The target was a bacterial acylphosphatase.

Target sequence: MEIVRKHIRFTGMVQGVGFRYKSSYVARSLGITGWVRNNADDSVEMEAQGTEEQIYRLLKMLNKDSYIRIDKIETDKLPVENAERSFRIIGY

Starting nanobody, numbered sequentially along the chain: EVQLVESGGGLVQPGRSLTLSCAASGFTLRNSIMGWYRQAPGKQRELVAAILGSFTYYADSVKGRFTISRDNAKNSIYLQMNSLRPEDTALYYCAAVLAGVFYDYWGQGTQVTVSS

Predicted structure:
Amino acid sequence: MEIVRKHIRFTGMVQGVGFRYKSSYVARSLGITGWVRNNADDSVEMEAQGTEEQIYRLLKMLNKDSYIRIDKIETDKLPVENAERSFRIIGY
Amino acid sequence: EVQLVESGGGLVQPGRSLTLSCAASGFTLRNSIMGWYRQAPGKQRELVAAILGSFTYYADSVKGRFTISRDNAKNSIYLQMNSLRPEDTALYYCAAVLAGVFYDYWGQGTQVTVSS
């Protein structure tokens, strides 16, 4: 199974609804590394590294959350970060 | 009422192409994860492809051969299946994961058979 890294931007009701905490919890349980942060424009931005199936399962769990409403997802591929071992909530 | 209706299945020769369609009603696709699953006899159902916004997922066994797409005006998704192989033979299901809904919605399935 191939490891990939994706940049993901989420728009909708995604700030102030536990998005970053849920994504961190789910990502760690799946073995996904990367980070998540709130942006000033009310979007949430993420870099996620794992198998494509792991990333799909993260997105599915976020989409099923009763407080999160994802209106738009934008994704881009990134180079893999071989040394990364954690999933972090980062700032600002 | 949420409904998903698949069509486009059939018998095709190896190396040929087939397009599956899934018409959705009772909801709009915009905020939903839509996907195609397949189940061969004696096998577990497996996720083949999924789409949400610009995010797409493909199982390794179909990467480069299958393409999922969405037409919001027709409230439909499609699976373009190229370079079909006998191991692609399965019942293909359309599925929807609606925002905030605990359980998934499923169509009845459309049979794809790839054989000489």

All structures and outcomes here were predicted computationally, and none was tested by experiment.

The first design changed the binder's N to T at position 31, F to M at position 55 and Y to R at position 57. It ranked far worse than the starting nanobody, which remained the baseline. In CDR2, F55 and Y57 had lain against a target helix, together covering E52, E53, I55, Y56 and L59. Losing both rings may have removed that support, but the variant could not be placed reliably.

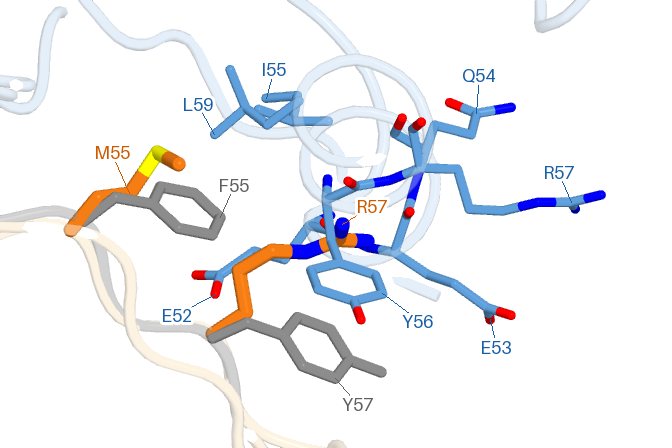
F to M at position 55 and Y to R at position 57, overlaid on the baseline pose near target E52, Y56 and L59, with old side chains gray, new ones orange and target residues blue. Here and below, any dashes link polar atoms that lie close in one sampled model; some don't hold up in repeat predictions, and the text doesn't count them.

Mutating L to E at position 52, S to F at position 54 and L to V at position 98 was predicted to destabilize the complex greatly. Binder L52 had rested on target I73, while S54 hydrogen-bonded to that strand's backbone. No trustworthy pose emerged, though a charge beside isoleucine and a bulky ring replacing a hydroxyl were plausible liabilities.

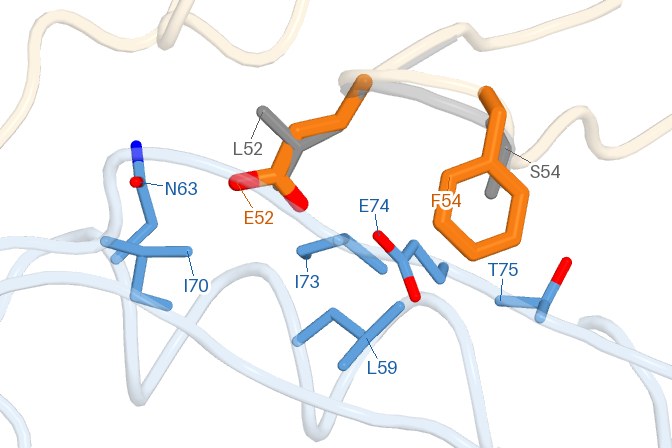
L to E at position 52 and S to F at position 54, overlaid on the baseline pose near target I73 and T75.

With N to S at position 31, S to V at position 54 and F to V at position 102, the modelled interaction got weaker. Valine could not reproduce the side-chain hydrogen bonds from binder S54 to target I73 and T75. The new pose was uncertain, however, and no single mutation could be blamed.

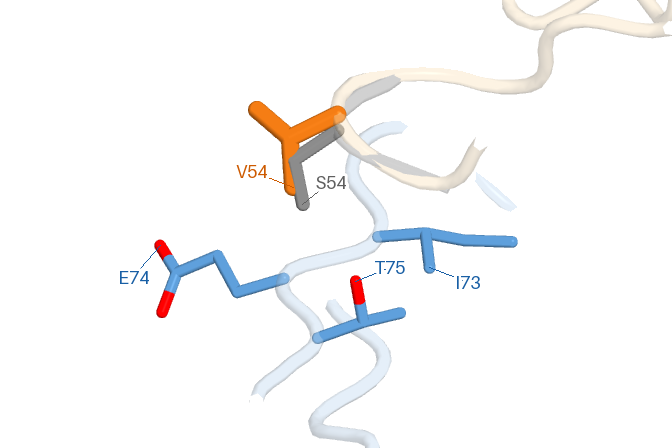
S to V at position 54, overlaid on the baseline pose beside target I73, E74 and T75.

The next design paired L to N at position 52 with G to L at position 53 and ranked far worse. Binder L52 had packed against target I73, which G53 only grazed. Polar asparagine may have spoiled that packing, or leucine may have crowded the loop, but there was no dependable pose to tell.

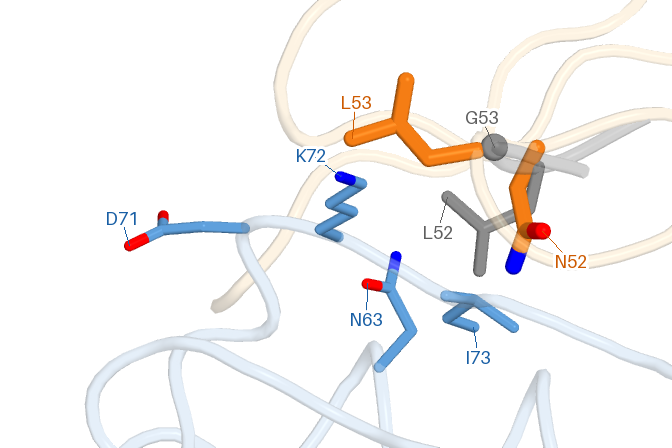
L to N at position 52 and G to L at position 53, overlaid on the baseline pose near target N63, D71 and I73.

Changing F to W at position 102 left the ranking about the same, and the starting baseline stood. Both residues hydrogen-bonded to target K64 through their backbone, so the larger ring apparently added little.

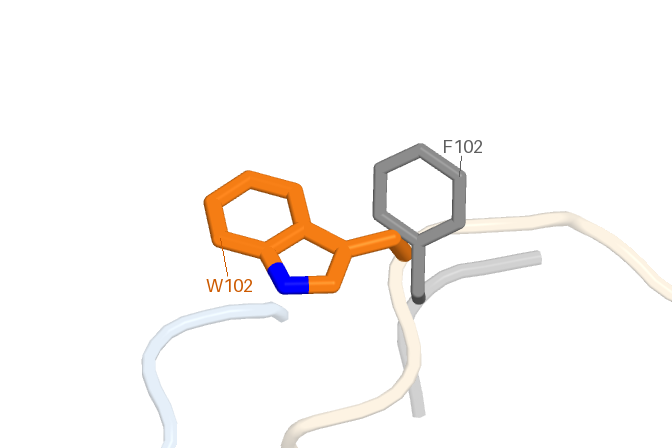
F to W at position 102, with no target residue near enough to show.

Together, F to Y at position 55 and A to H at position 99 strengthened the modelled interaction, giving a new baseline. Binder Y55 kept much of the ring's packing and added hydrogen bonds to the backbone of target E52 and Y56. In CDR3, where A99 had only brushed target N63, H99 reached I68 and R69 and hydrogen-bonded to the backbone of D65 and I68. Either mutation could have outweighed the loss of a backbone-to-backbone bond between binder S54 and target I73.

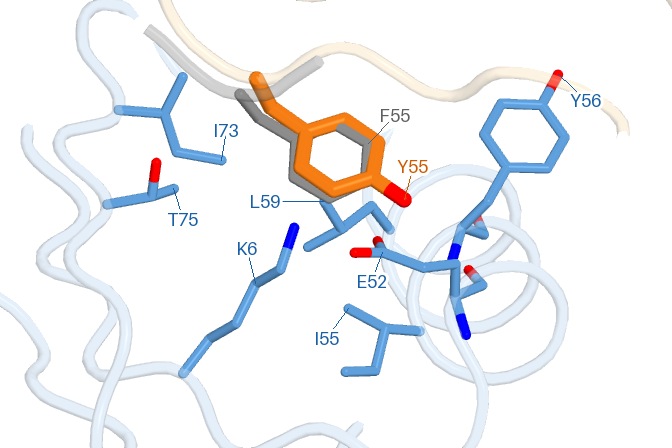
F to Y at position 55, among target E52, Y56, L59 and T75.

On this baseline, L to M at position 98 made no appreciable difference to the ranking and was not kept. Leucine had skimmed target N63, and methionine only skimmed N63 and K64, suggesting that neither contributed much.

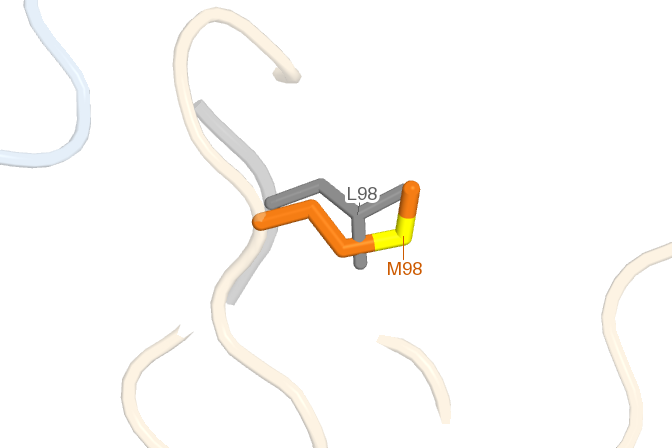
L to M at position 98, with no target residue within drawing distance.

The mutation of G to V at position 53 was predicted to stabilize the complex greatly, and this design became the baseline. Glycine had made no lasting contact, whereas valine nestled against target I70, D71 and I73, probably filling unused space beside the two isoleucines. Nearby, binder L52 gained contact with target N63 and binder Y55 hydrogen-bonded to target K6, although Y55 lost its packing against target Y56.

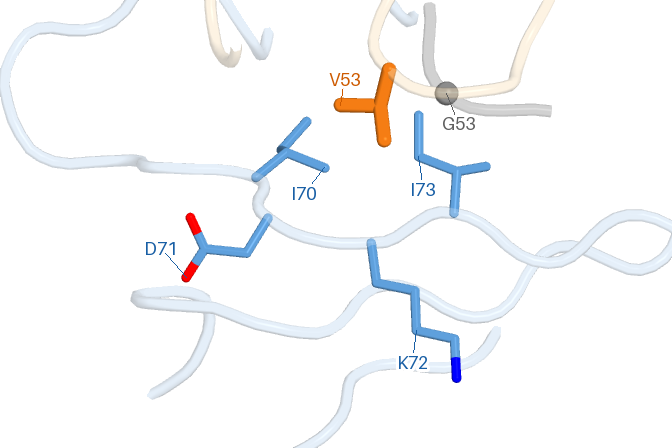
G to V at position 53, beside target I70, D71, K72 and I73.

A design carrying V to W at position 101 ranked worse. Valine had touched target K64 lightly, and tryptophan found no consistent partner. Binder N31, in CDR1, also lost its contacts with target R69, I70 and D71, so the large ring may have done its harm indirectly.

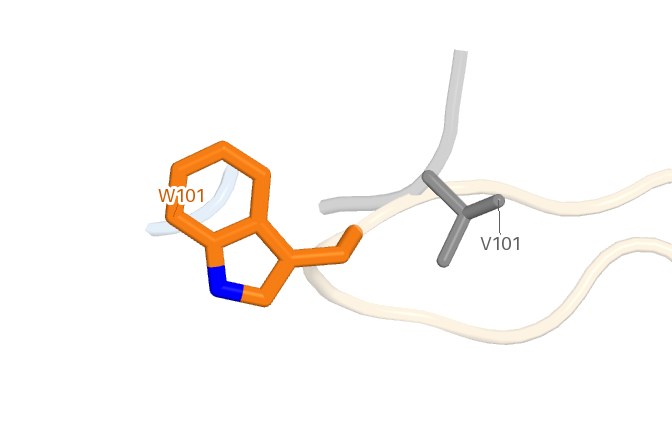
V to W at position 101, with no target residue close enough to appear.

Combining N to Y at position 31, Y to H at position 57 and G to L at position 100 made the modelled interaction much weaker. Binder Y31 still hydrogen-bonded to target D71 but lacked the bonds N31 had made to N63 and I70. Binder H57 stayed against the helix, while L100 lost glycine's backbone bond to target K64. The missing hydrogen bonds offered a likely explanation, though the three effects could not be separated.

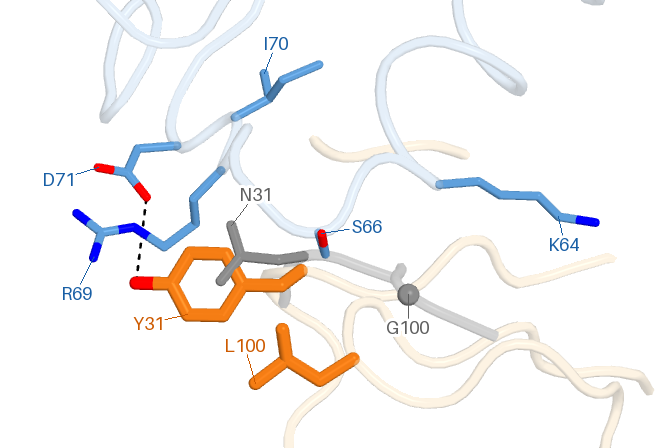
N to Y at position 31 and G to L at position 100, near target K64, R69, I70 and D71.

After N to R at position 31, I to L at position 33 and H to S at position 99, the ranking was essentially unchanged, and the baseline stayed. Binder R31 traded asparagine's hydrogen bonds for a salt bridge to target D71, but sat near the similarly charged target R69. Binder L33 still met target Y56 and K60, and S99 retained the bond to target D65 but not I68. Gains and losses may have cancelled.

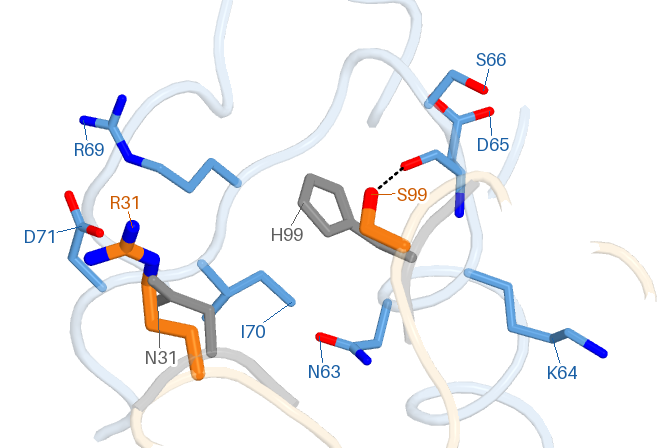
N to R at position 31 and H to S at position 99, near target D65, R69 and D71.

Within CDR3, H to A at position 99, V to T at position 101 and F to D at position 102 together ranked better and were carried forward. Alanine gave up histidine's hydrogen bonds, but binder G100 and T101 formed backbone-to-backbone bonds with target N63 and K64, respectively. Binder D102 made a salt bridge to K64, which F102 had held only through its backbone. Charge pairing and backbone bonding plausibly suited this end of the target helix, though no mutation was tested alone.

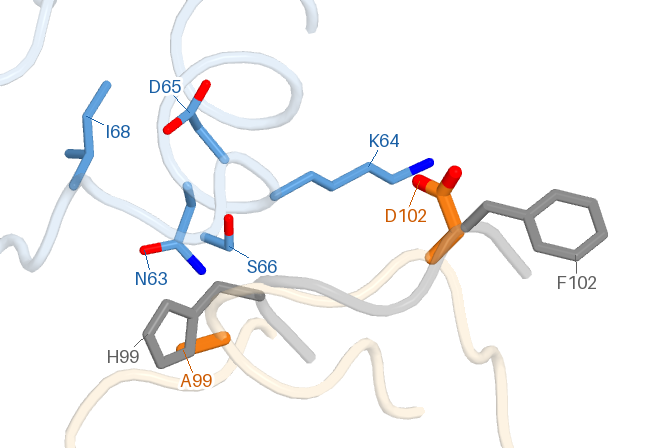
H to A at position 99 and F to D at position 102, around target N63, K64, D65 and I68.

Against that baseline, Y to V at position 57 sharply weakened the modelled interaction. Tyrosine had spanned target E52, E53 and Y56, whereas valine reached only Y56. Binder N31 and V53 also lost contact with target D71. The broad ring seemed to cover the helix in a way that a short hydrophobic side chain could not.

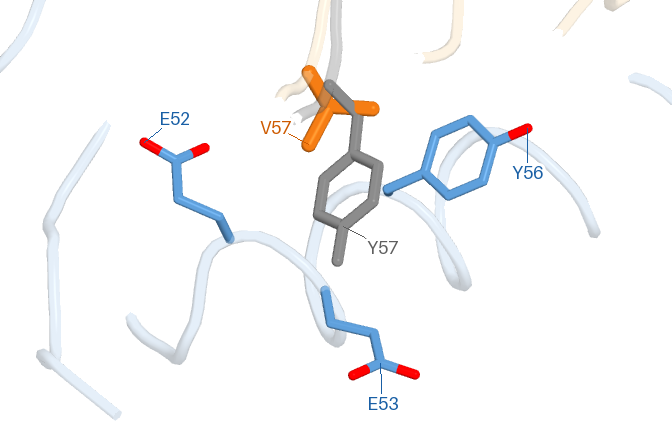
Y to V at position 57, facing target E52, E53 and Y56.

Reverting V to G at position 53 ranked far worse. Packing against target I70, D71 and I73 dwindled to a glancing contact with I73, and the hydrogen bonds from binder N31 to target D71 and from binder Y55 to target K6 disappeared. Binder S54 regained its backbone pairing with I73, evidently too little compensation. Valine had now outranked glycine in two backgrounds.

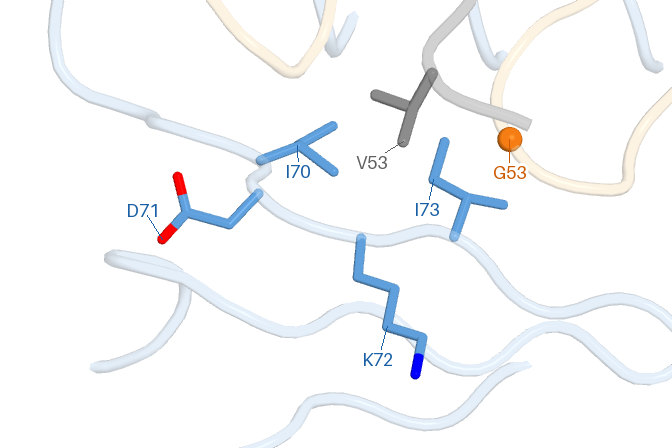
V to G at position 53, next to target I70, D71, K72 and I73.

Introducing S to V at position 54, Y to S at position 57 and G to E at position 100 was predicted to destabilize the complex severely. In the baseline, these residues had respectively bonded to target I73, covered the helix and paired with the backbone of target N63. The variant had no reliable pose, but the result was consistent with the earlier cost of shrinking binder Y57.

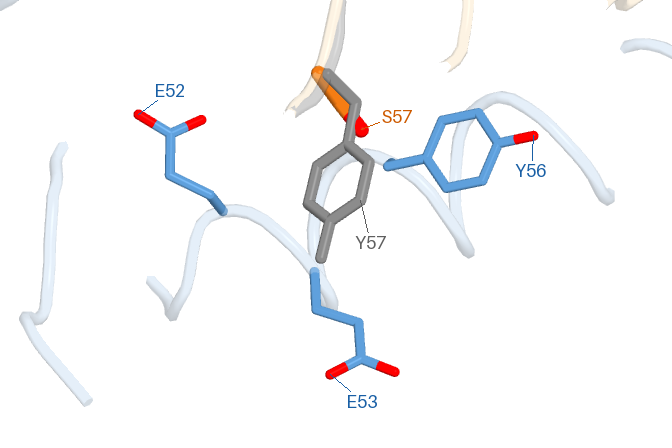
Y to S at position 57, overlaid on the baseline pose by target E52, E53 and Y56.

Another design brought together I to V at position 33, Y to G at position 55 and D to S at position 102, and it ranked far worse. Binder V33 preserved the packing against target Y56 and K60. Glycine, however, lost tyrosine's contacts with target K6, L59 and I73, and serine gave up the salt bridge to K64. The nanobody shifted and its N31 lost its hydrogen bonds, perhaps because those anchors were gone.

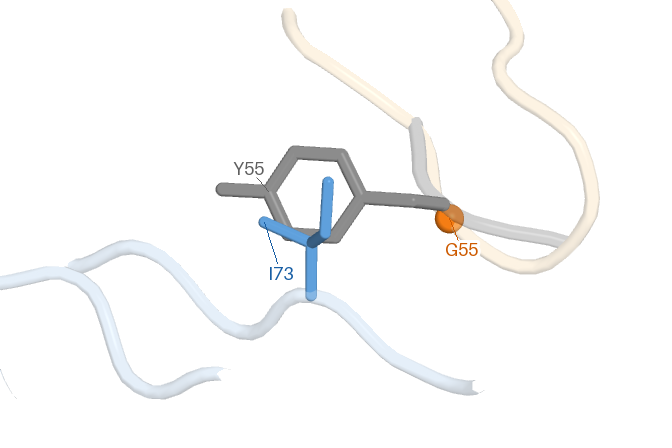
Y to G at position 55 near target I73, with the baseline binder overlaid on the new pose.

The best design overall ranked far better than the start and had a confidently predicted interface. It carried G to V at position 53, F to Y at position 55, V to T at position 101 and F to D at position 102.

Final sequence: EVQLVESGGGLVQPGRSLTLSCAASGFTLRNSIMGWYRQAPGKQRELVAAILVSYTYYADSVKGRFTISRDNAKNSIYLQMNSLRPEDTALYYCAAVLAGTDYDYWGQGTQVTVSS

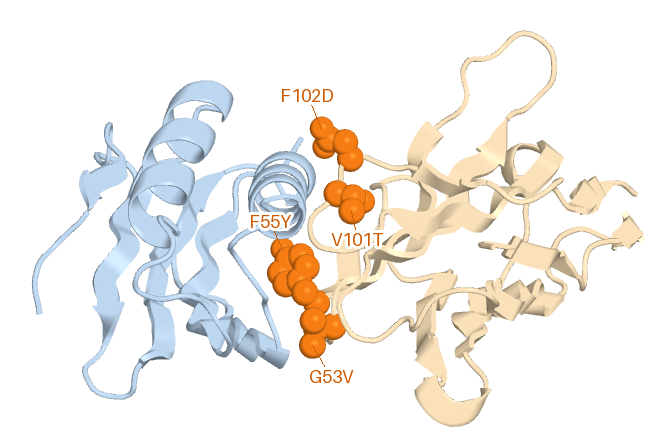
The whole final complex, with the target pale blue, the binder pale orange and side chains that differ from the start as orange spheres.

Against this target, the predictions favored a CDR2 that bridged the helix and the neighboring strand. The clearest preferences, each isolated by a single mutation, were a compact hydrophobic V53 against target I70 and I73, and a broad aromatic Y57 across target E52, E53 and Y56. Combined mutations gave more tentative support to the binder's hydrophobic L52, small polar S54 and hydrogen-bonding aromatic Y55. Outside CDR2, the favored arrangement gave target D71 a polar partner at position 31, kept an aliphatic residue at position 33, and met target N63 and K64 with the backbones of G100 and T101, alongside an acidic D102 for the lysine's charge.

The predictions argued against glycine at position 53, a small side chain at 57 and tryptophan at 101. Less certainly, they disfavored polar residues at 52, hydrophobic ones at 54, losing the ring at 55 and replacing glycine at 100.